# Reading a nanobody interface on the ADA regulatory protein

Let's begin with a glutamine. It stands on a target helix, where all three binding loops of our nanobody meet around it. The target is the ADA regulatory protein, or methylated-DNA-protein-cysteine methyltransferase, from Gammaproteobacteria, and our sequence may represent just one domain.

Here is the target: MKITDSMQCDIWYQALLERAVEYTGVFFVGVKTTGVFCISVCRARKPRRENVEFYNDFKSALDAGFRPCKVCRPTENARTAPAFVETSAPPAARSSKGPPQR

And here is the starting nanobody: QWQLVESGGGLVQAGGSLRLSCTASGFTISTFLMGWYRQTAGNEREWVAAITSYGLTNYADSVKGRFTISRDNAKNTVYLQMNSLKPEDTAVYYCAAVDVRRARRGRPYYYWGQGTPVTVSS

Predicted structure:
């Protein structure tokens, strides 16, 4: 379905800008200016926030009139969800319980 | 060892203003989505405002136009300027750092402060 919760959309937009692999297949971004939808790791230029809509499945993006981006091929690549995250303990859970430093 | 420490809460009359600060130690907020939440007794935490690492801001409808979130990455601090305060704004206010890059199936880790109480008297 289309996701309109402001905090969820803000998180997903930041993940889109960072090309965060952890969100592959979690959301699909419809780009209103180009008419395509993408996954988080798409290498194409990132749209402005006001030009995007977010979906939690690609069928909803298709139903809304978006077409699959030819760069990231979101209908083919959504099932390649993050390579190792689900079976690994998060780094912050192992010791001092801190966010990583950057 | 890391901390998020909120400050600036207190008692204020309706119509007044407060500025909350949240300073991080032990990590750098520059890549984090930062947020403010509030909680009244017996209720779940309510989202108030967010600012992305790229400076994009967003607000709950109940505070839009009255509250302003900002960040100063050099001071490792996020702020909430609260104007035109109402008794309904009475709550414990919590700072959150959201690590978008450290997520499990789109569920990022949240790191919380201890809270600063705000009371708005009528």
């Amino acid at each position: 379905m289309k996701i309109t919760d402001s905090m969820q959309c803000d998180i997903w937009y930041q993940a889109l800008l960072e090309r965060a692999v952890e969100y592959t297949g979690v959301f699909f971004v419809g780009v209103k200016t180009t008419g395509v939808f993408c996954i988080s790791v798409c290498r194409a230029r990132k749209p402005r926030r006001e030009n995007v809509e977010f979906y939690n499945d690609f069928k909803s993006a298709l139903d809304a009139g978006f077409r699959p981006c030819k760069v990231c091929r979101p209908t083919e690549n959504a099932r390649t969800a993050p390579a190792f995250v689900e079976t690994s303990a998060p780094p912050a859970a192992r010791s001092s319980k801190g966010p990583p430093q950057r | 060892q890391w901390q998020l420490v909120e400050s600036g809460g207190g008692l204020v009359q309706a119509g007044g203003s407060l500025r909350l600060s949240c300073t991080a130690s032990g990590f750098t907020i520059s890549t984090f989505l930062m947020g403010w939440y509030r909680q009244t007794a017996g209720n779940e935490r309510e989202w108030v405002a967010a600012i992305t690492s790229y400076g994009l801001t967003n607000y709950a409808d109940s505070v839009k136009g009255r509250f302003t979130i900002s960040r100063d990455n050099a001071k490792n601090t996020v702020y909430l300027q609260m104007n035109s305060l109402k008794p309904e704004d009475t709550a414990v206010y919590y700072c959150a750092a959201v690590d978008v890059r450290r997520a499990r199936r789109g569920r990022p880790y949240y790191y919380w402060g201890q809270g600063t109480p705000v009371t708005v008297s009528s």

Every structure and binding outcome here is computed rather than measured. Numbering runs sequentially along each chain, without an antibody scheme.

Our glutamine is target Gln14. At the start, it hydrogen-bonds with binder Thr31 in CDR1 and Ser53 in CDR2, while Val100 in CDR3 rests against it. Elsewhere, binder Trp2, Phe27 and Tyr111 gather around Pro99 in the target's tail.

## Leu56Asp

With Leu56Asp in CDR2, binding is expected to increase greatly over the starting design. Both side chains lie against target Arg49, but aspartate offers a negative charge, which plausibly suits that positive neighbor better than a hydrocarbon does.

Other contacts rearrange too: binder Asp99 gains a salt bridge to target Arg102, while binder Phe32 leaves target Pro99. We carry this substitution forward.

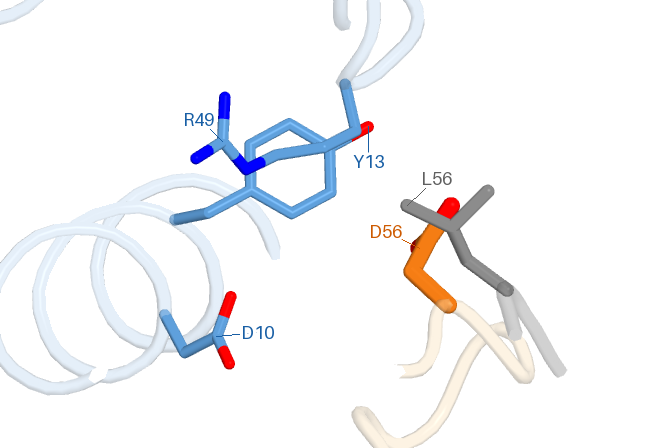
Leu56Asp is shown with the old side chain in gray, the new one in orange, and target Asp10, Tyr13 and Arg49 in blue. Only one of the repeated predictions is pictured each time, with dashes for its possible hydrogen bonds; the description keeps to bonds found in a majority of the models.

## Tyr54Asp and Arg107Ile

Together, Tyr54Asp and Arg107Ile likely favor complex formation. In CDR2, Asp54 keeps the tyrosine's contact with target Leu17 and adds a hydrogen bond to target Tyr13. In CDR3, Ile107 gives up the arginine's packing against target Phe84 and only grazes Tyr23.

The new hydrogen bond is an attractive explanation, but this design cannot separate the substitutions. We keep both.

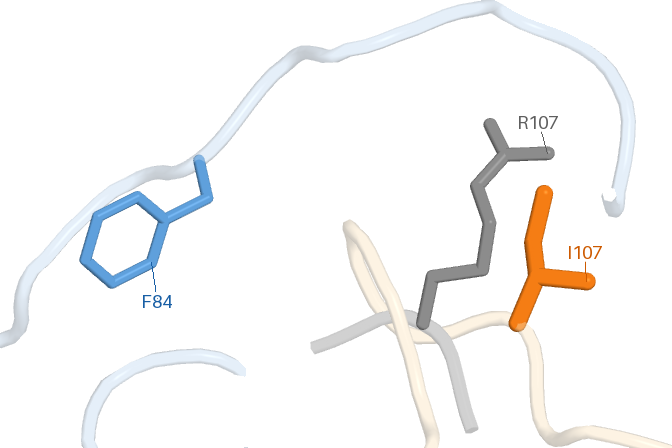
Arg107Ile is shown with target Phe84.

## Phe32Val and Arg105Gly

Within the binder, Phe32Val and Arg105Gly leave predicted affinity about the same. In CDR1, Phe32 lies against target Arg102, whereas the smaller valine just brushes Gln14 and Glu18. In CDR3, glycine removes Arg105's faint contact with target Phe84 and Val85.

Neither original side chain seems essential here. The best design so far stands.

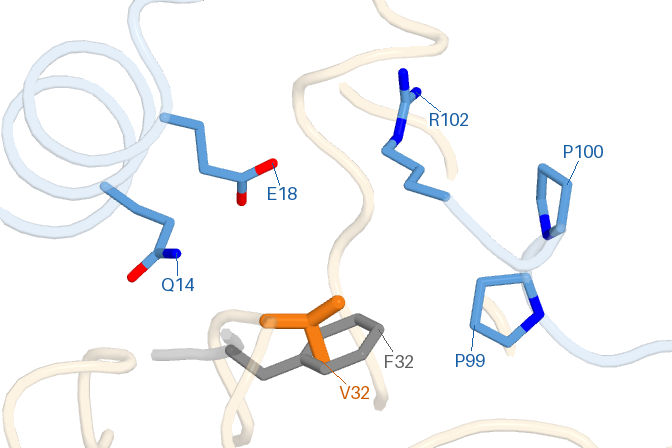
Phe32Val is shown with target Gln14, Glu18, Pro99, Pro100 and Arg102.

## Asp56His and Asn58Ser

Asp56His and Asn58Ser, both in CDR2, are predicted to leave this binder better able to bind. Notice that Asp56, while touching target Arg49, also sits near the negative charge of target Asp10. Histidine keeps the arginine contact and presumably relieves that repulsion.

Ser58 retains the asparagine's hydrogen bond to target Asp10 without its packing. Either substitution could contribute, and both join the best design so far.

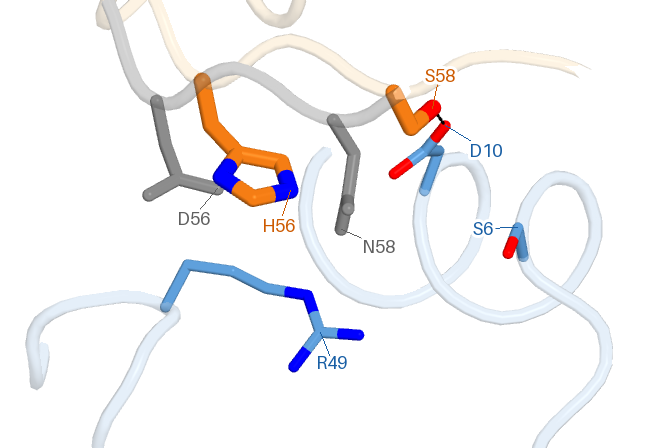
Asp56His and Asn58Ser are shown with target Ser6, Asp10 and Arg49.

## Phe32His

With Phe32His, binding is expected to stay about level with the best design so far. This CDR1 histidine loses the phenylalanine's contact with target Arg102 and scarcely reaches Gln14. Hydrogen bonds from CDR3 to target Gly98 and Tyr23 also disappear.

Since this substitution comes alone, we have more direct evidence that position 32 is tolerant. We stay with phenylalanine.

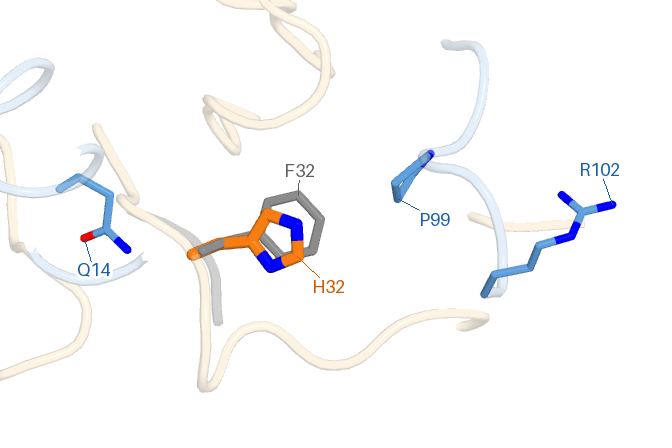
Phe32His is shown with target Gln14, Pro99 and Arg102.

## Ser53Tyr and Gly106Asp

Ser53Tyr with Gly106Asp likely disfavors complex formation, and strongly. In CDR2, Tyr53 keeps the backbone hydrogen bond to target Gln14 but loses serine's side-chain bond, reaching instead to target Leu17 and Lys46. In CDR3, Asp106 trades glycine's backbone bond to target Tyr23 for contact with Val26.

The binder also shifts, suggesting that one or both larger residues fit poorly. We keep neither.

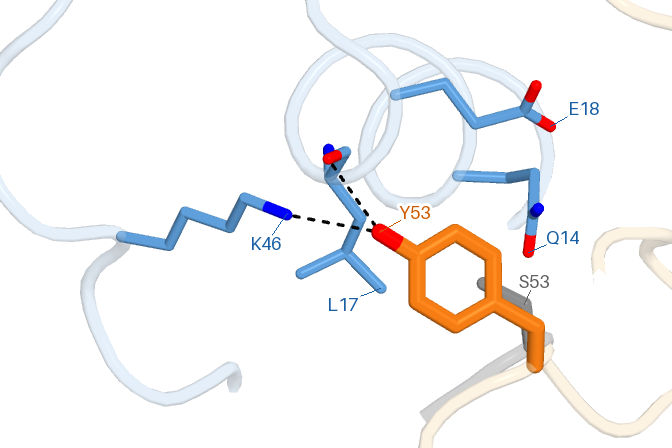
Ser53Tyr is shown with target Gln14, Leu17, Glu18 and Lys46.

## Pro108Thr and Tyr111Glu

Within CDR3, Pro108Thr and Tyr111Glu decrease predicted affinity. Threonine preserves proline's contact with target Ile11 and adds a hydrogen bond to Tyr23. Glutamate, however, loses the tyrosine's hold on target Gly98 and Pro99.

The binder moves, and its Trp2 and Phe27 lose their packing on that stretch too. Disrupting this aromatic cluster may outweigh the added bond, and we drop the pair.

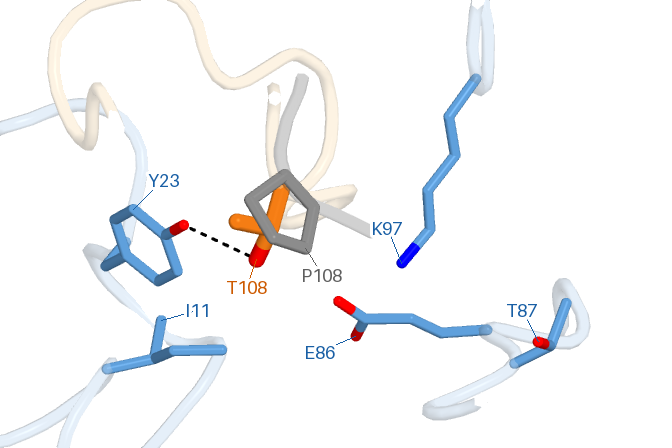
Pro108Thr is shown with target Ile11, Tyr23, Glu86, Thr87 and Lys97.

## His56Asp and Val100His

Once His56Asp and Val100His are introduced, binding is expected to fall far below the best design so far. Position 56 still touches target Arg49, but its negative charge returns.

In CDR3, Val100 nestles among target Gln14, Ala15, Glu18 and Tyr23. Histidine keeps those neighbors and bonds to the backbone of target Ile11, while binder Gly106 loses its bond to Tyr23. A larger polar ring may fit this niche poorly, though Asp56 could share the cost. Neither is kept.

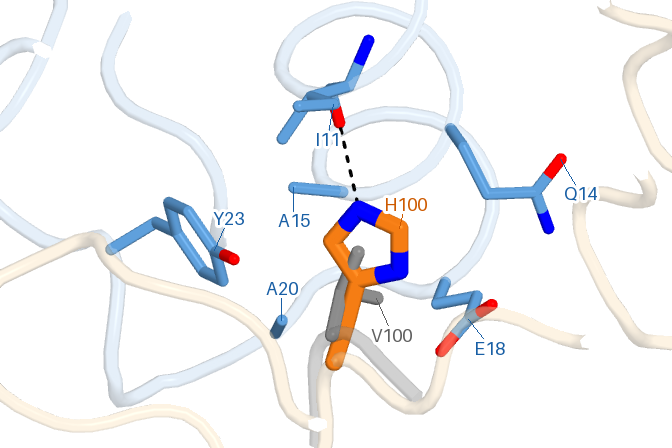
Val100His is shown with target Ile11, Gln14, Ala15, Glu18, Ala20 and Tyr23.

## Asp54Tyr and Arg105Gly

Asp54Tyr with Arg105Gly likely disfavors complex formation. Tyrosine lies against target Gln14 and Leu17 but lacks aspartate's hydrogen bond to Tyr13. Glycine again removes only glancing contacts. The binder repositions, and its Asp99 loses the salt bridge to target Arg102.

Arg105Gly was tolerated in an earlier pair, so suspicion falls mainly on position 54. We set both aside.

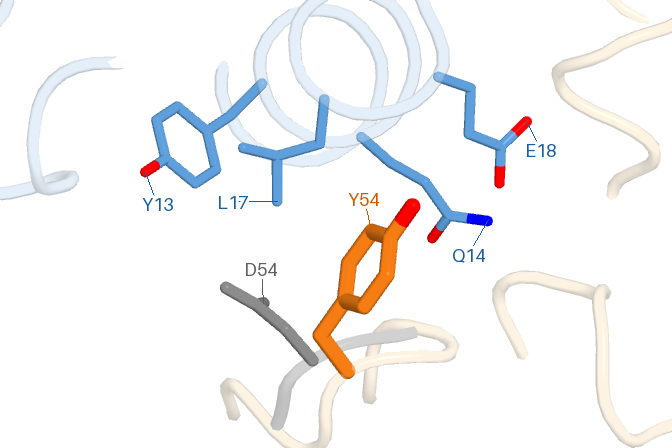
Asp54Tyr is shown with target Tyr13, Gln14, Leu17 and Glu18.

## Leu33Ala and Gly106Thr

Within the binder, Leu33Ala and Gly106Thr sharply decrease modelled affinity. Leu33 in CDR1 spans target Asp10, Ile11 and Gln14, while alanine reaches only Gln14. Thr106 keeps glycine's backbone bond to target Tyr23 and adds packing against Val26 and Pro82.

Lost hydrophobic coverage of the helix is a plausible cause, although we cannot clear the threonine. Neither goes forward.

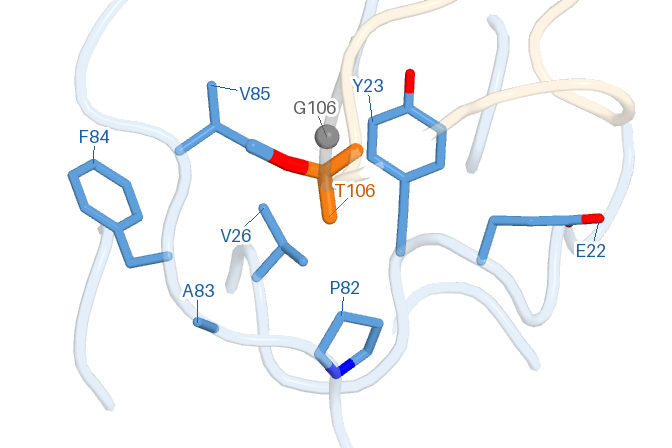
Gly106Thr is shown with target residues including Tyr23, Val26 and Pro82.

## Ser53Gln and Tyr111Leu

The Ser53Gln and Tyr111Leu design is predicted to be less able to bind. Gln53 preserves serine's hydrogen bonding to target Gln14 and adds packing there and on Leu17. Leu111 finds no lasting contact where tyrosine covered target Gly98 and Pro99.

As with glutamate earlier, the missing ring may matter, since flat aromatic faces stack well against proline. Both substitutions are left behind.

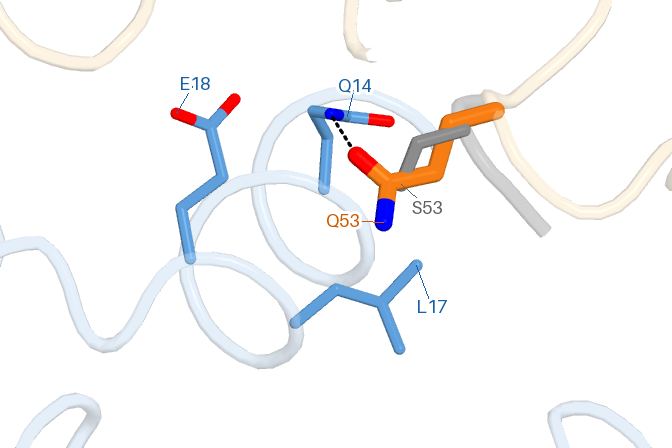
Ser53Gln is shown with target Gln14, Leu17 and Glu18.

## Phe32Val and Asp54Tyr

With Phe32Val and Asp54Tyr, binding is expected to drop steeply from the best design so far. Val32 loses phenylalanine's contact with target Arg102, and binder Asp99 loses its salt bridge there. Tyr54 still touches target Leu17 but gives up the bond to Tyr13.

Position 54 is again the likelier culprit, though the contacts don't explain why this pairing costs so much. We keep neither.

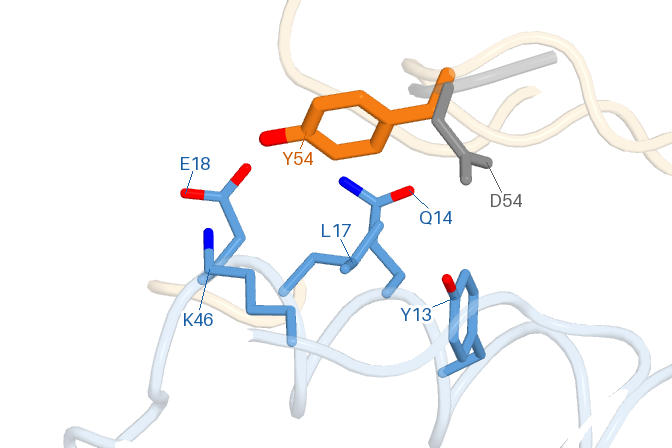
Asp54Tyr is shown with target Tyr13, Gln14, Leu17, Glu18 and Lys46.

## Thr52Phe and His56Leu

In CDR2, Thr52Phe with His56Leu likely disfavors complex formation. Thr52 only skims the target helix, whereas phenylalanine presses against its Asp10, Tyr13 and Gln14. Leu56 loosens histidine's contact with target Arg49, and binder Leu33 leaves target Asp10.

Perhaps these greasy side chains are poor partners for such a polar patch. The best design so far is unchanged.

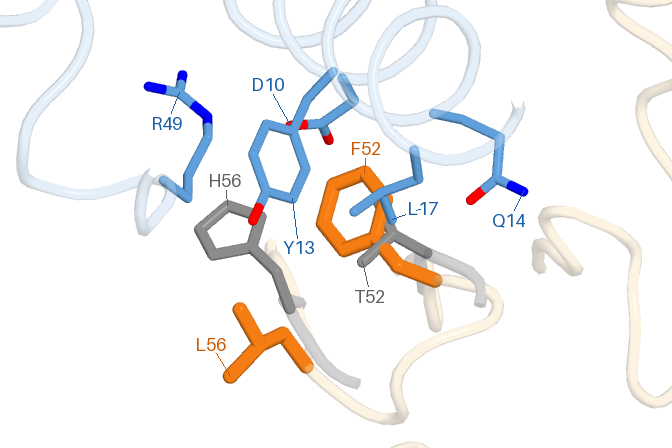
Thr52Phe and His56Leu are shown with target Asp10, Tyr13, Gln14, Leu17 and Arg49.

## Asp54Trp and Ser58Asn

Within CDR2, Asp54Trp and Ser58Asn greatly decrease computed affinity. Tryptophan spreads across target Tyr13, Gln14 and Leu17 but sacrifices aspartate's hydrogen bond. Asn58 keeps serine's bond to target Asp10 and extends to Ser6 and Met7.

Meanwhile, binder Ser53 loses its backbone bond to target Gln14, and binder Leu33 loses its packing there. The added bulk may be disturbing the center of the site, and we discard the pair.

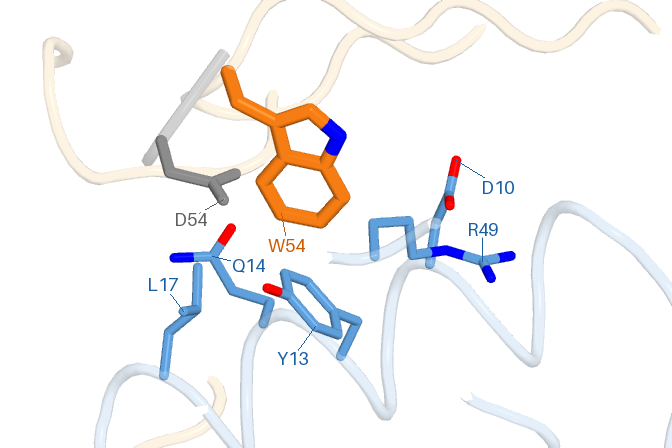
Asp54Trp is shown with target Asp10, Tyr13, Gln14, Leu17 and Arg49.

## Ser53Lys and Ala103Tyr

Ser53Lys and Ala103Tyr are expected to leave the nanobody less able to bind. Lysine lies along target Gln14, Leu17 and Glu18 but loses serine's side-chain hydrogen bond. In CDR3, Tyr103 extends alanine's contact with target Tyr23 to Glu22 and Val26.

Binder Arg102 and Gly106 lose their hydrogen bonds, though binder Val100 gains one. The extra packing apparently fails to repay the rearrangement, so neither substitution stays.

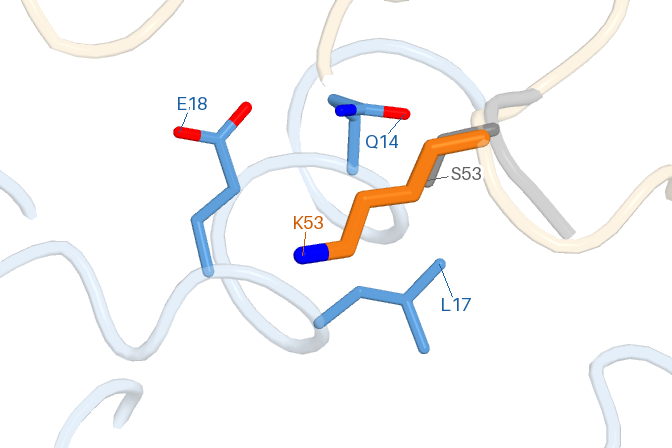
Ser53Lys is shown with target Gln14, Leu17 and Glu18.

## Phe32Tyr and Asp54Tyr

Once Phe32Tyr and Asp54Tyr are in place, binding is expected to decrease relative to the best design so far. Tyr32 exchanges packing against target Arg102 for a hydrogen bond to the backbone of Pro100. Tyr54 keeps target Leu17 and again lacks the bond to Tyr13.

That recurring loss strengthens the case for aspartate at 54, and we keep neither tyrosine.

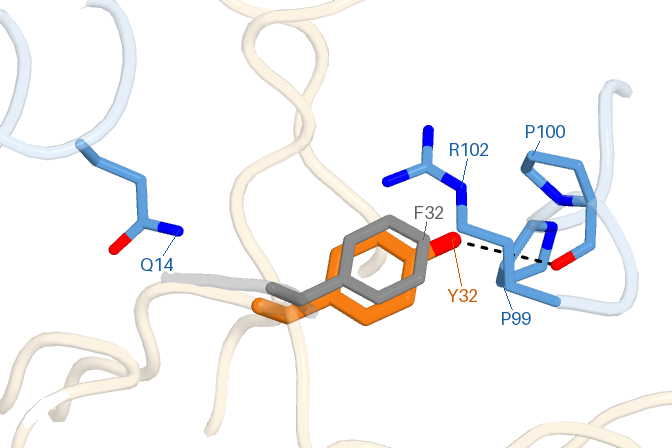
Phe32Tyr is shown with target Gln14, Pro99, Pro100 and Arg102.

## Tyr110Leu

Tyr110Leu in CDR3 likely leaves complex formation essentially unaffected. Tyrosine rests on target Pro91, while leucine has no consistent partner. The binder shifts, and its framework Tyr37 leaves target Pro90.

We can infer that this patch contributes little, or that the new placement compensates. We retain tyrosine.

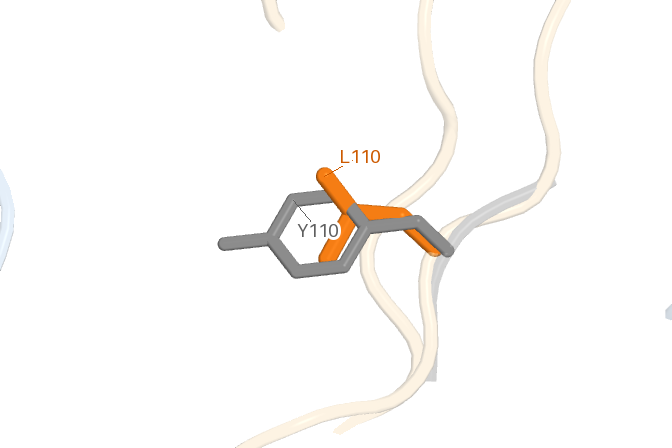
Tyr110Leu is shown with the old binder laid onto the new pose and no target residue close enough to draw.

## The best design and what this target wants

Our best design overall comes from the Asp56His and Asn58Ser step. Relative to the start, it carries Tyr54Asp, Leu56His, Asn58Ser and Arg107Ile. It is predicted to bind far better, with a confidently modelled interface.

Here is its sequence: QWQLVESGGGLVQAGGSLRLSCTASGFTISTFLMGWYRQTAGNEREWVAAITSDGHTSYADSVKGRFTISRDNAKNTVYLQMNSLKPEDTAVYYCAAVDVRRARRGIPYYYWGQGTPVTVSS

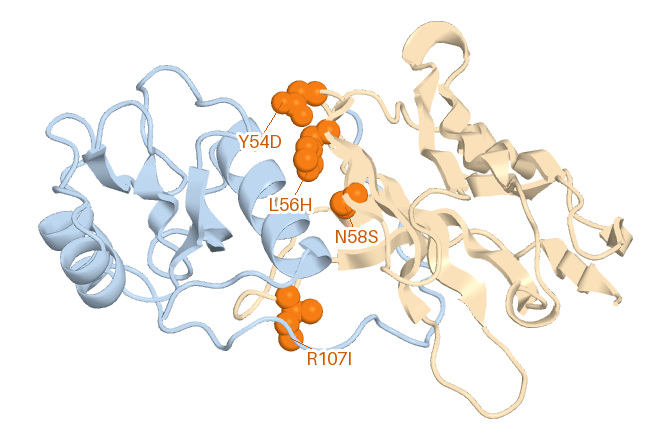
The whole final complex is shown with the target in pale blue, the binder in pale orange, and side chains that differ from the start as orange spheres.

So what do the predictions favor? Most substitutions come in pairs, so these lessons are inferences. Around target Gln14, the favored binder has a small hydrogen-bonding serine at 53 and aliphatic packing from Leu33 and Val100. Along CDR2, it is polar: Asp54 bonds to target Tyr13, His56 meets target Arg49 without a negative charge near Asp10, and Ser58 bonds to that aspartate.

Against target Gly98 and Pro99, the predictions favor an aromatic binder residue at 111, supported by Trp2 and Phe27. Beside target Tyr23, they favor keeping binder Ala103 and Gly106 small. Binder positions 32, 105 and 110 appear more forgiving.

They argue against trimming Leu33, removing the ring at 111, or adding bulk at 52, 53, 54 or 100, even when the larger side chain touches more of the target.